Engineer: The target is a YokE-like PH domain-containing protein from Bacillales.

Target sequence: MLFITKKSLESLAESHREPDMLLCYATPQGFSAITNRAILLINDNHMIVLFLNLFSTKIVHKLIFDLAEIQDQKYATKDPLTVLWSFNLKRQTWKFRIPNKILTLGSIQREFLMFVKQNIL

Starting minibinder: SKKLKLIAYNIAQFVLDMPPADDDSPDKRAAISFVAKLLDSDDEDEDEKLVASFFKEVAKSPRLRAVATMVLTEVAKNQ

Computed backbone of the complex, before any changes:
Amino acid sequence: MLFITKKSLESLAESHREPDMLLCYATPQGFSAITNRAILLINDNHMIVLFLNLFSTKIVHKLIFDLAEIQDQKYATKDPLTVLWSFNLKRQTWKFRIPNKILTLGSIQREFLMFVKQNIL
Amino acid sequence: SKKLKLIAYNIAQFVLDMPPADDDSPDKRAAISFVAKLLDSDDEDEDEKLVASFFKEVAKSPRLRAVATMVLTEVAKNQ
Repeated sequence: MLFITKKSLESLAESHREPDMLLCYATPQGFSAITNRAILLINDNHMIVLFLNLFSTKIVHKLIFDLAEIQDQKYATKDPLTVLWSFNLKRQTWKFRIPNKILTLGSIQREFLMFVKQNIL
Repeated sequence: SKKLKLIAYNIAQFVLDMPPADDDSPDKRAAISFVAKLLDSDDEDEDEKLVASFFKEVAKSPRLRAVATMVLTEVAKNQ
């Protein structure tokens, strides 16, 4: 299915998702078009980035970030639809565009962003 | 219809997801406007007007037509 849905994202993430992780959809910035869609999984300890193919039907790459190592976070709302969240880790800047709301995802984007604001920033 | 609304939404969302992130094109502005209004809407008649208006924008733009063709082709494969 072409749609980004809660069921499809949870299904794709199932084998990678640890207990207590929140999930959201995001577009990592500075990557090729093949890797511009991703699922983010987060808890207090680390974040997992699952890069998706163009139609979001399979995972093509995985990264794991230790949240204790991130530095210089920026959290910006440049347009009414998205948050830009960035940080430095291992001498690289990582940047994610995170939609506030996606029609088919209920409240998961908001819950993820609230978690980041309250627990990570 | 619900199906047309979801198709239009997917076209707009693909446009918003496309690089470059700092693209300030008319196509991205149209997609932002449509998505923002659609997400804020609680009226099916308003939704139908927003969807119709967005498809008019798609018809005017070679890039939006290309994205729409891609989306519709993928939808057809899942029938």

Analyst: All structures and changes in binding here come from computation, not measurement.

Engineer: What does p.Tyr9Ile/p.Gln13Glu do in the binder's first helix?

Analyst: It is expected to hurt badly, and no reliable binding mode emerges. Binder Tyr9 originally rests against target Ile102 and Leu103 and hydrogen-bonds to the Leu103 backbone, which isoleucine's side chain cannot do. Binder Gln13 only grazes target Arg37, Arg97 and Pro99. Either mutation could be responsible.

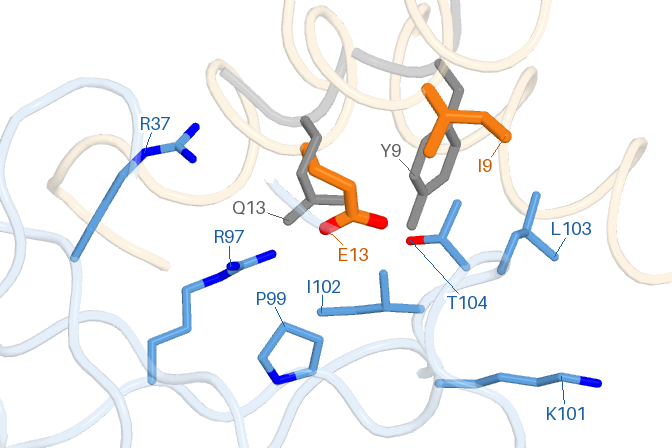
Binder p.Tyr9Ile/p.Gln13Glu near target Arg37, Arg97, Ile102 and Leu103, with old side chains gray, new ones orange and target residues blue. Throughout, dashed lines are the polar contacts of just the one model drawn; the text goes by what most predictions agree on, which may be fewer bonds.

Engineer: And p.Val35Ile/p.Met70Tyr, in helices 2 and 4?

Analyst: This candidate is expected to hurt. In the incumbent, still the starting design, binder Val35 meets target Leu81 and binder Met70 meets target Phe55. Larger side chains may crowd these spots, but the new placement is too uncertain to tell.

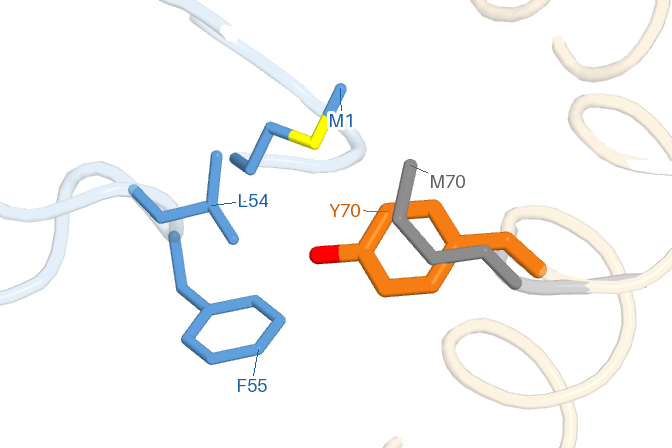
Binder p.Met70Tyr beside target Leu54 and Phe55.

Engineer: What about p.Tyr9Phe/p.Leu38Trp?

Analyst: Expect it to hurt severely. Binder position 9 keeps its ring but loses the hydroxyl that bonds to target Leu103. In helix 2, a bulky tryptophan replaces a leucine that only skims that same residue. With no dependable model of the complex, the effects cannot be separated.

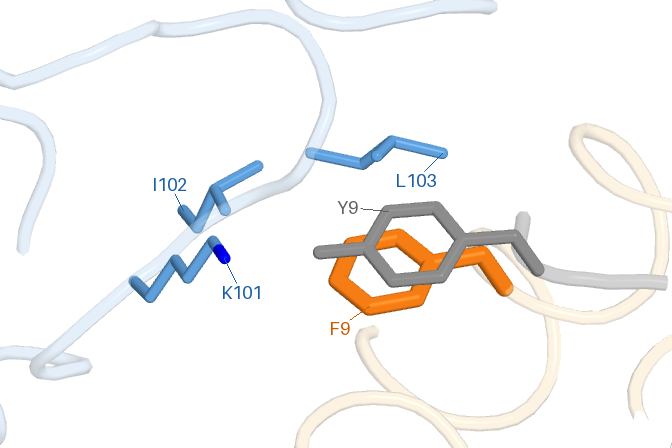
Binder p.Tyr9Phe near target Lys101, Ile102 and Leu103.

Engineer: How does p.Phe14Ile/p.Ile32Lys fare?

Analyst: It is expected to make little difference, so the incumbent stays. In helix 1, binder Ile14 gives up most of phenylalanine's contact with target Arg37, Leu54 and Phe55. In helix 2, binder Lys32 keeps touching target Leu81 and adds a salt bridge to target Asp79. A gain may be offsetting a loss.

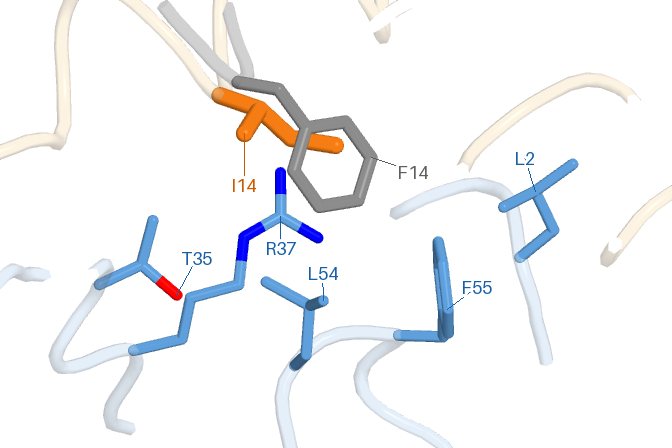
Binder p.Phe14Ile beside target Arg37, Leu54 and Phe55.

Engineer: Take p.Tyr9Phe/p.Ile32Leu.

Analyst: That is expected to hurt. Binder Phe9 still lies against target Ile102 and Leu103, and binder Leu32 against target Leu81. Missing are the hydrogen bond to Leu103 and a backbone bond between binder Asp17 and target Asn36. Since the packing survives, the hydroxyl plausibly matters.

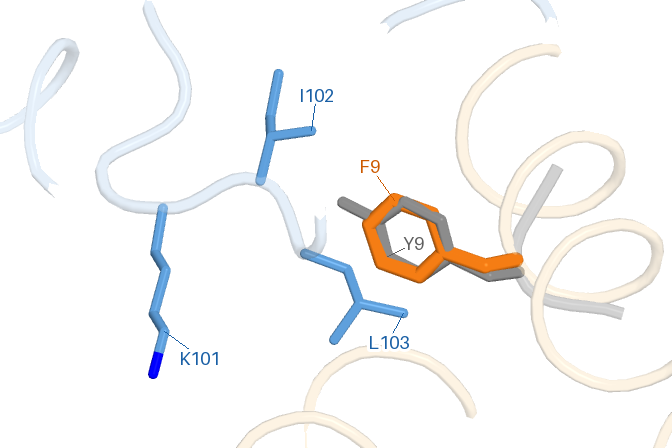
Binder p.Tyr9Phe beside target Ile102 and Leu103.

Engineer: What happens with p.Leu6His/p.Val75Ile?

Analyst: It is expected to help greatly and becomes the incumbent. Both old side chains, in helices 1 and 4, hardly reach the target. Now binder His6 hydrogen-bonds to the target's Met1 backbone and touches its Leu2, while the longer binder Ile75 meets target Phe3. Binder Asn10 also gains bonds to the Met1 and Phe3 backbone. Together, the mutations seem to secure the target's N-terminus through both its polar backbone and its greasy side chains.

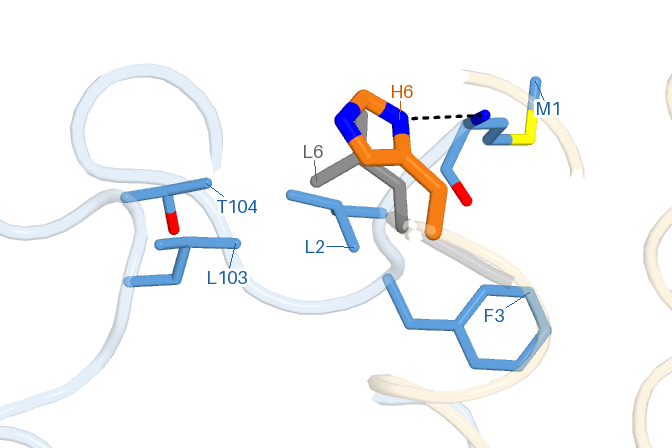
Binder p.Leu6His near target Met1, Leu2 and Phe3.

Engineer: From there, p.Asn10Arg/p.Ala36Leu?

Analyst: The pair is expected to hurt a great deal, leaving no trustworthy pose. Binder Asn10's compact amide suits those backbone bonds, and a long arginine may overshoot them. Binder Ala36, in helix 2, already touches target Leu81, so leucine may lack room.

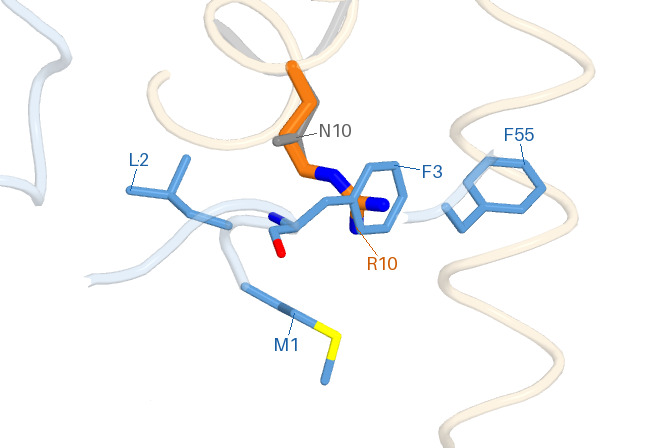
Binder p.Asn10Arg, overlaid on the earlier design's pose, near target Met1, Leu2 and Phe3.

Engineer: And p.Tyr9Phe/p.Asp17Glu?

Analyst: It is expected to hurt sharply, with the binder's position unresolved. Binder Asp17, in helix 1, hydrogen-bonds to target Tyr25 and forms salt bridges with target Arg37 and Arg97. Glutamate carries the same charge farther out, possibly spoiling that geometry, though the binder's Tyr9 hydroxyl goes too.

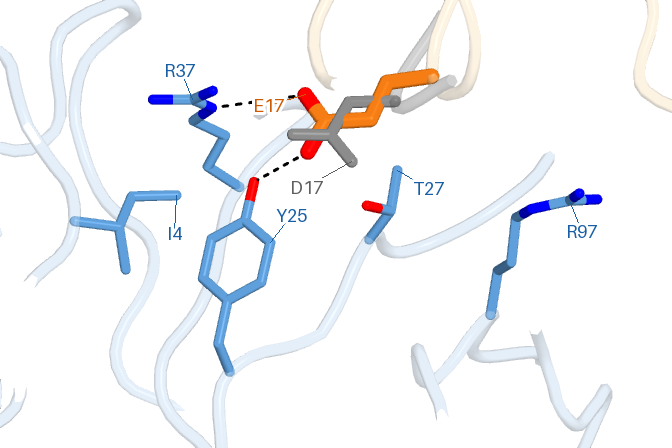
Binder p.Asp17Glu among target Tyr25, Thr27, Arg37 and Arg97.

Engineer: What about p.Met18Phe/p.Pro19Thr, where helix 1 meets a loop?

Analyst: This is expected to help, and both mutations carry forward. Binder Met18 has no lasting contact, whereas Phe18 settles against target Asn36, Arg37 and Leu54. Binder Thr19 gives up proline's contact with Asn36. The broad ring covering more surface is the likelier explanation, although it is not tested alone.

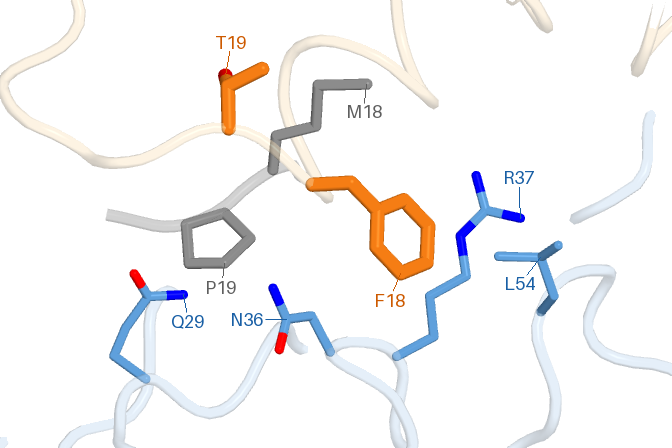
Binder p.Met18Phe/p.Pro19Thr near target Asn36, Arg37 and Leu54.

Engineer: How about p.Asn10Phe/p.Glu74Ile?

Analyst: They are expected to hurt heavily. Binder Phe10 touches target Met1, Phe3 and Ile4 but cannot make asparagine's hydrogen bonds, and binder His6 loses its hold nearby. In helix 4, binder Ile74 keeps target Phe55 but loses Phe3. Hydrophobic contact seems a poor substitute for pairing with exposed backbone.

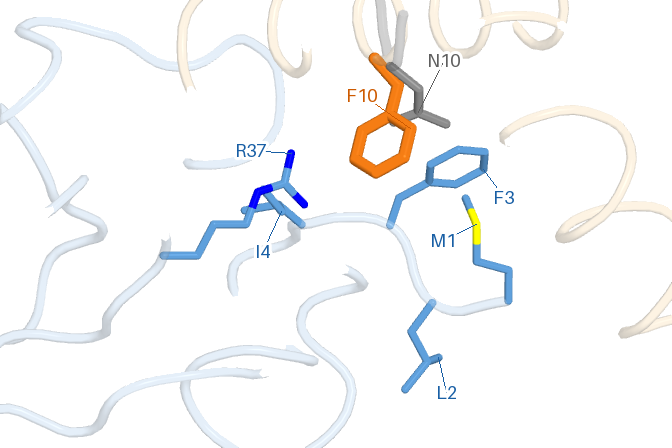
Binder p.Asn10Phe beside target Met1, Phe3 and Ile4.

Engineer: And p.Phe14Tyr/p.Phe18Ile?

Analyst: Those are expected to hurt considerably. Binder Tyr14 trades target Phe55 for Arg37, while binder Ile18 retains only a faint touch on target Asn36. Binder His6 also disengages. The short, branched isoleucine probably cannot cover what the ring does.

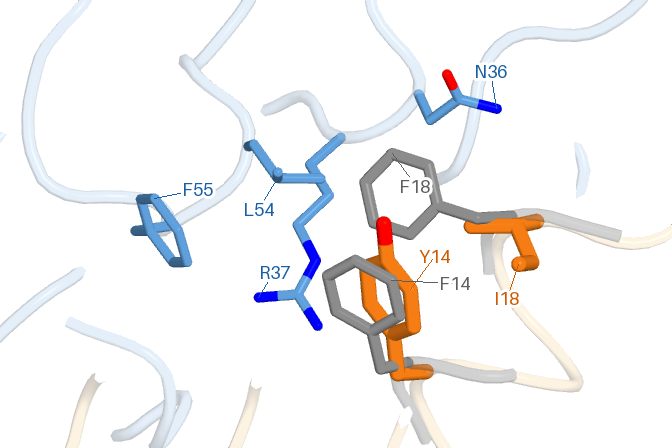
Binder p.Phe14Tyr/p.Phe18Ile near target Asn36, Arg37, Leu54 and Phe55.

Engineer: What does p.Phe14Leu/p.Met70Phe give?

Analyst: It is expected to hurt markedly. Binder Leu14 loses target Leu54 and Phe55, and binder Phe70 merely keeps methionine's contact with Phe55. Binder His6 lets go too. Unlike the earlier Ile14 candidate, this one gains no salt bridge that might compensate.

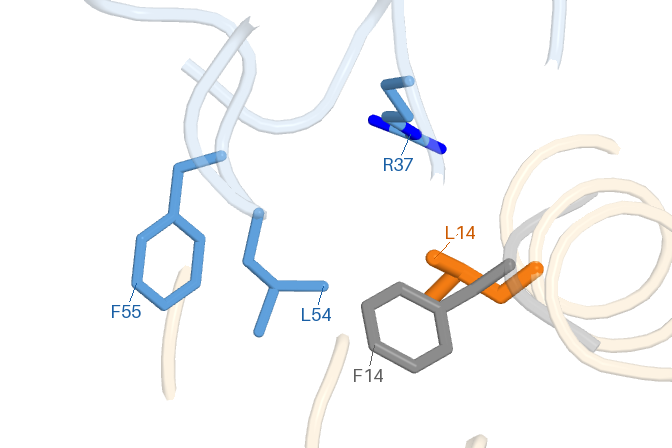
Binder p.Phe14Leu near target Arg37, Leu54 and Phe55.

Engineer: Consider p.Phe18Leu/p.Ile75Leu.

Analyst: This is expected to hurt. Binder Leu18 holds target Leu54 but loses Asn36 and Arg37. Binder Leu75 keeps target Phe3 and adds Met1, which binder Asn78 releases. Reduced coverage at position 18 may outweigh the additions.

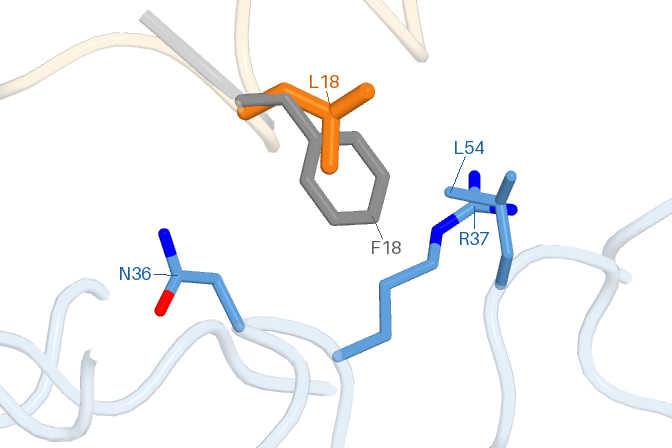
Binder p.Phe18Leu near target Asn36, Arg37 and Leu54.

Engineer: And p.Tyr9Asn/p.Asp17Asn?

Analyst: Expect these to hurt badly, with no credible docked arrangement. Binder position 9 loses its ring and reach. Binder position 17 keeps its size but loses the charge that pairs with target Arg37 and Arg97. Either loss could suffice.

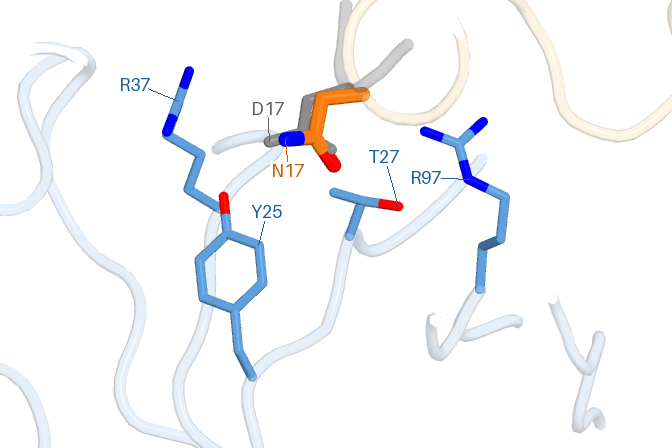
Binder p.Asp17Asn among target Tyr25, Thr27, Arg37 and Arg97.

Engineer: Where does p.Phe14Val/p.Glu74Tyr land?

Analyst: It is expected to hurt substantially. Binder Val14 appears too short for target Leu54 and Phe55. Binder Tyr74 adds target Met1 to glutamate's contacts with Phe3 and Phe55, but binder His6 and Asn78 both lose packing against Met1.

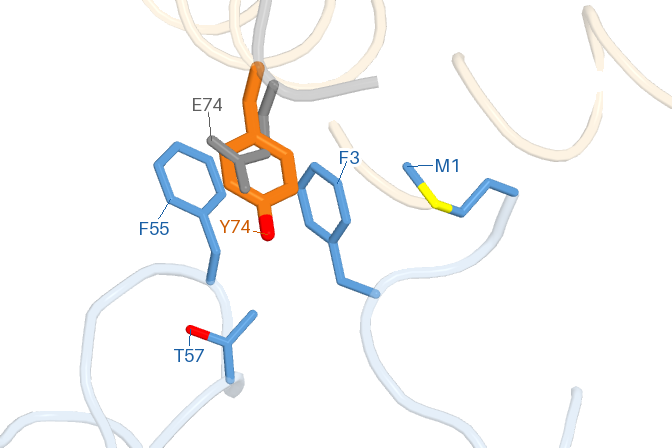
Binder p.Glu74Tyr beside target Met1, Phe3 and Phe55.

Engineer: What about p.Val71Phe/p.Glu74Arg, both in helix 4?

Analyst: They are expected to hurt. Binder Phe71 adds target Phe55 to valine's contact with Phe3, and the oppositely charged binder Arg74 swaps Phe3 for target Leu2. Binder His6 loses target Met1 and Leu2, so the added bulk may displace the target's N-terminus.

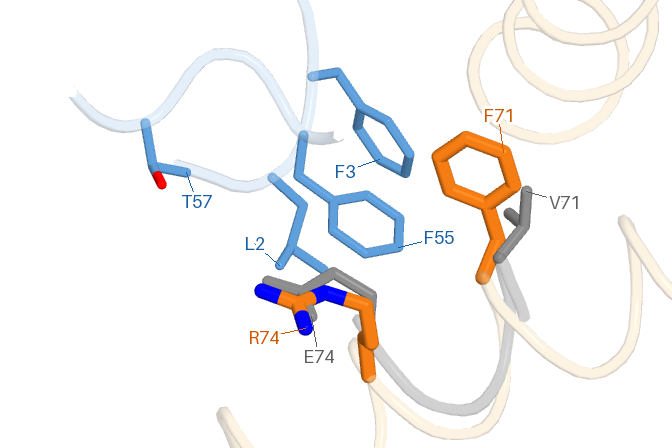
Binder p.Val71Phe/p.Glu74Arg near target Leu2, Phe3 and Phe55.

Engineer: And p.Tyr9Asn/p.Phe18Met?

Analyst: That is expected to hurt severely. Binder Asn9 still touches target Leu103 but loses the hydrogen bond there and the contact with target Leu2. Binder Met18 keeps only target Leu54, and binder His6 shifts to target Phe3. Removing both rings probably loosens helix 1 at two points.

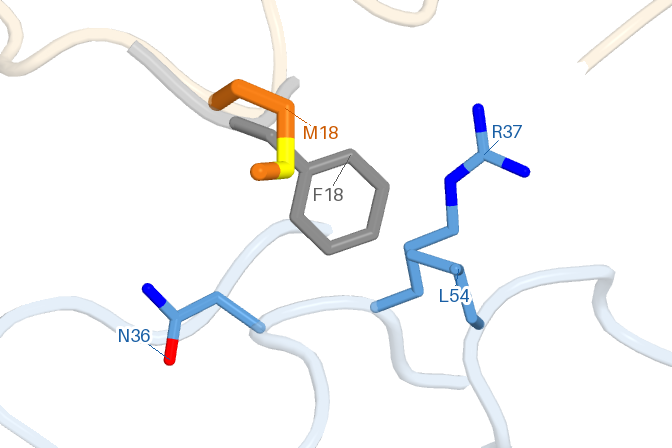
Binder p.Phe18Met near target Asn36, Arg37 and Leu54.

Engineer: How does p.Gln13Arg/p.Ile32Ala do?

Analyst: It is expected to help and takes over as the incumbent. The direct contacts don't explain why: binder Arg13 exchanges packing on target Ile4 for several glancing touches, and binder Ala32 largely withdraws from target Leu81. Binder Asp17 and Ala21 gain backbone hydrogen bonds with target Arg97 and Gln29, respectively, which may reflect better seating. Binder His6 loses target Met1, so that bond appears dispensable.

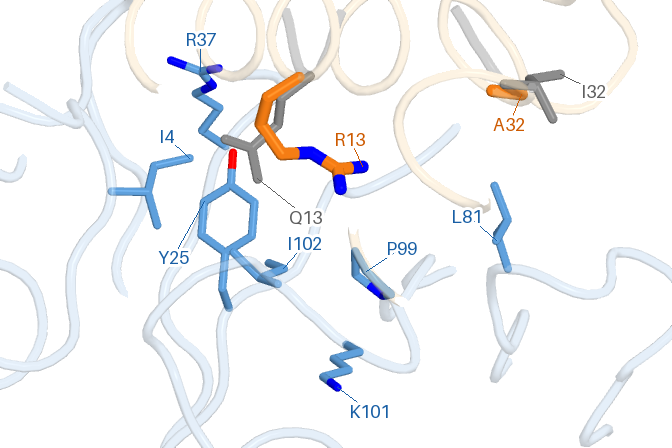
Binder p.Gln13Arg/p.Ile32Ala near target Ile4, Arg37, Leu81 and Pro99.

Engineer: And p.Arg13Ile/p.Phe18Ile?

Analyst: The pair is expected to hurt greatly. Binder Ile13 only brushes target Ile4 and Arg37, and binder Ile18 again sheds nearly all the ring's contact. Binder Leu16, Asp17 and Thr19 lose their backbone bonds with target Arg97, suggesting that the helix end is unseated.

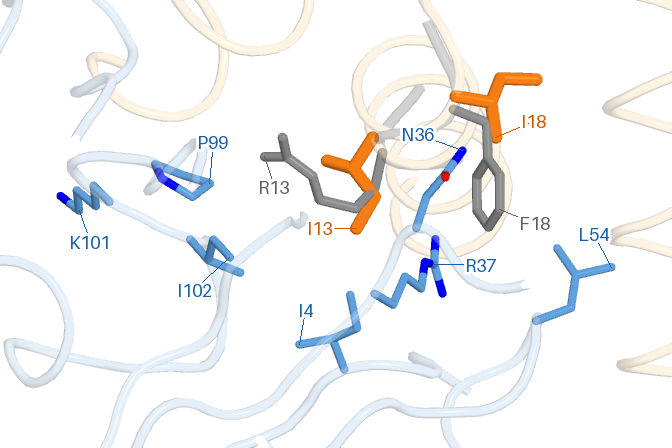
Binder p.Arg13Ile/p.Phe18Ile near target Ile4, Asn36, Arg37 and Leu54.

Engineer: Which design comes out best?

Analyst: The one carrying p.Leu6His/p.Gln13Arg/p.Met18Phe/p.Pro19Thr/p.Ile32Ala/p.Val75Ile. It is predicted to bind far better than the start, with a confidently modelled interface.

Final sequence: SKKLKHIAYNIARFVLDFTPADDDSPDKRAAASFVAKLLDSDDEDEDEKLVASFFKEVAKSPRLRAVATMVLTEIAKNQ

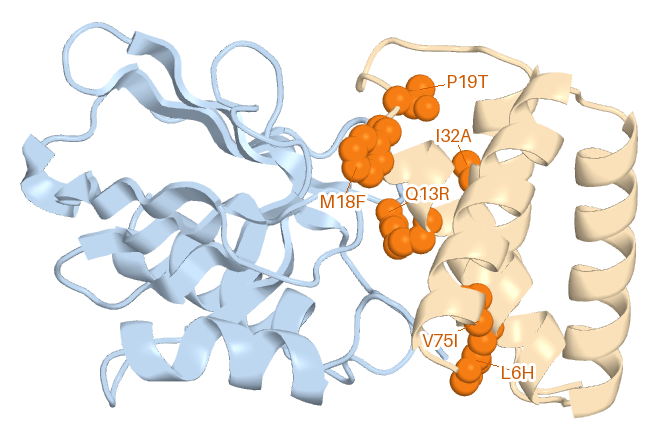
The final complex, with the target pale blue, the binder pale orange and side chains changed from the start as orange spheres.

Engineer: So what does this target want from a binder?

Analyst: The mutations all come in pairs, so individual preferences are inferences. The predictions favor an interface led by binder helix 1: Tyr9, with a ring and hydroxyl for target Leu103; Asn10, a small amide for the target's N-terminal backbone; and Asp17, a short acid for target Tyr25 and Arg37. Phenylalanines at binder positions 14 and 18 cover the patch around target Leu54, while binder His6 and Ile75 meet target Leu2 and Phe3. Binder Arg13 and Ala32 are favored together, for less obvious reasons.

The predictions discourage replacing those polar anchors, even with close relatives, shrinking the ring at binder position 18, or shrinking the one at 14 without compensation. No candidate with extra bulk at binder positions 70, 71 or 74 comes out ahead.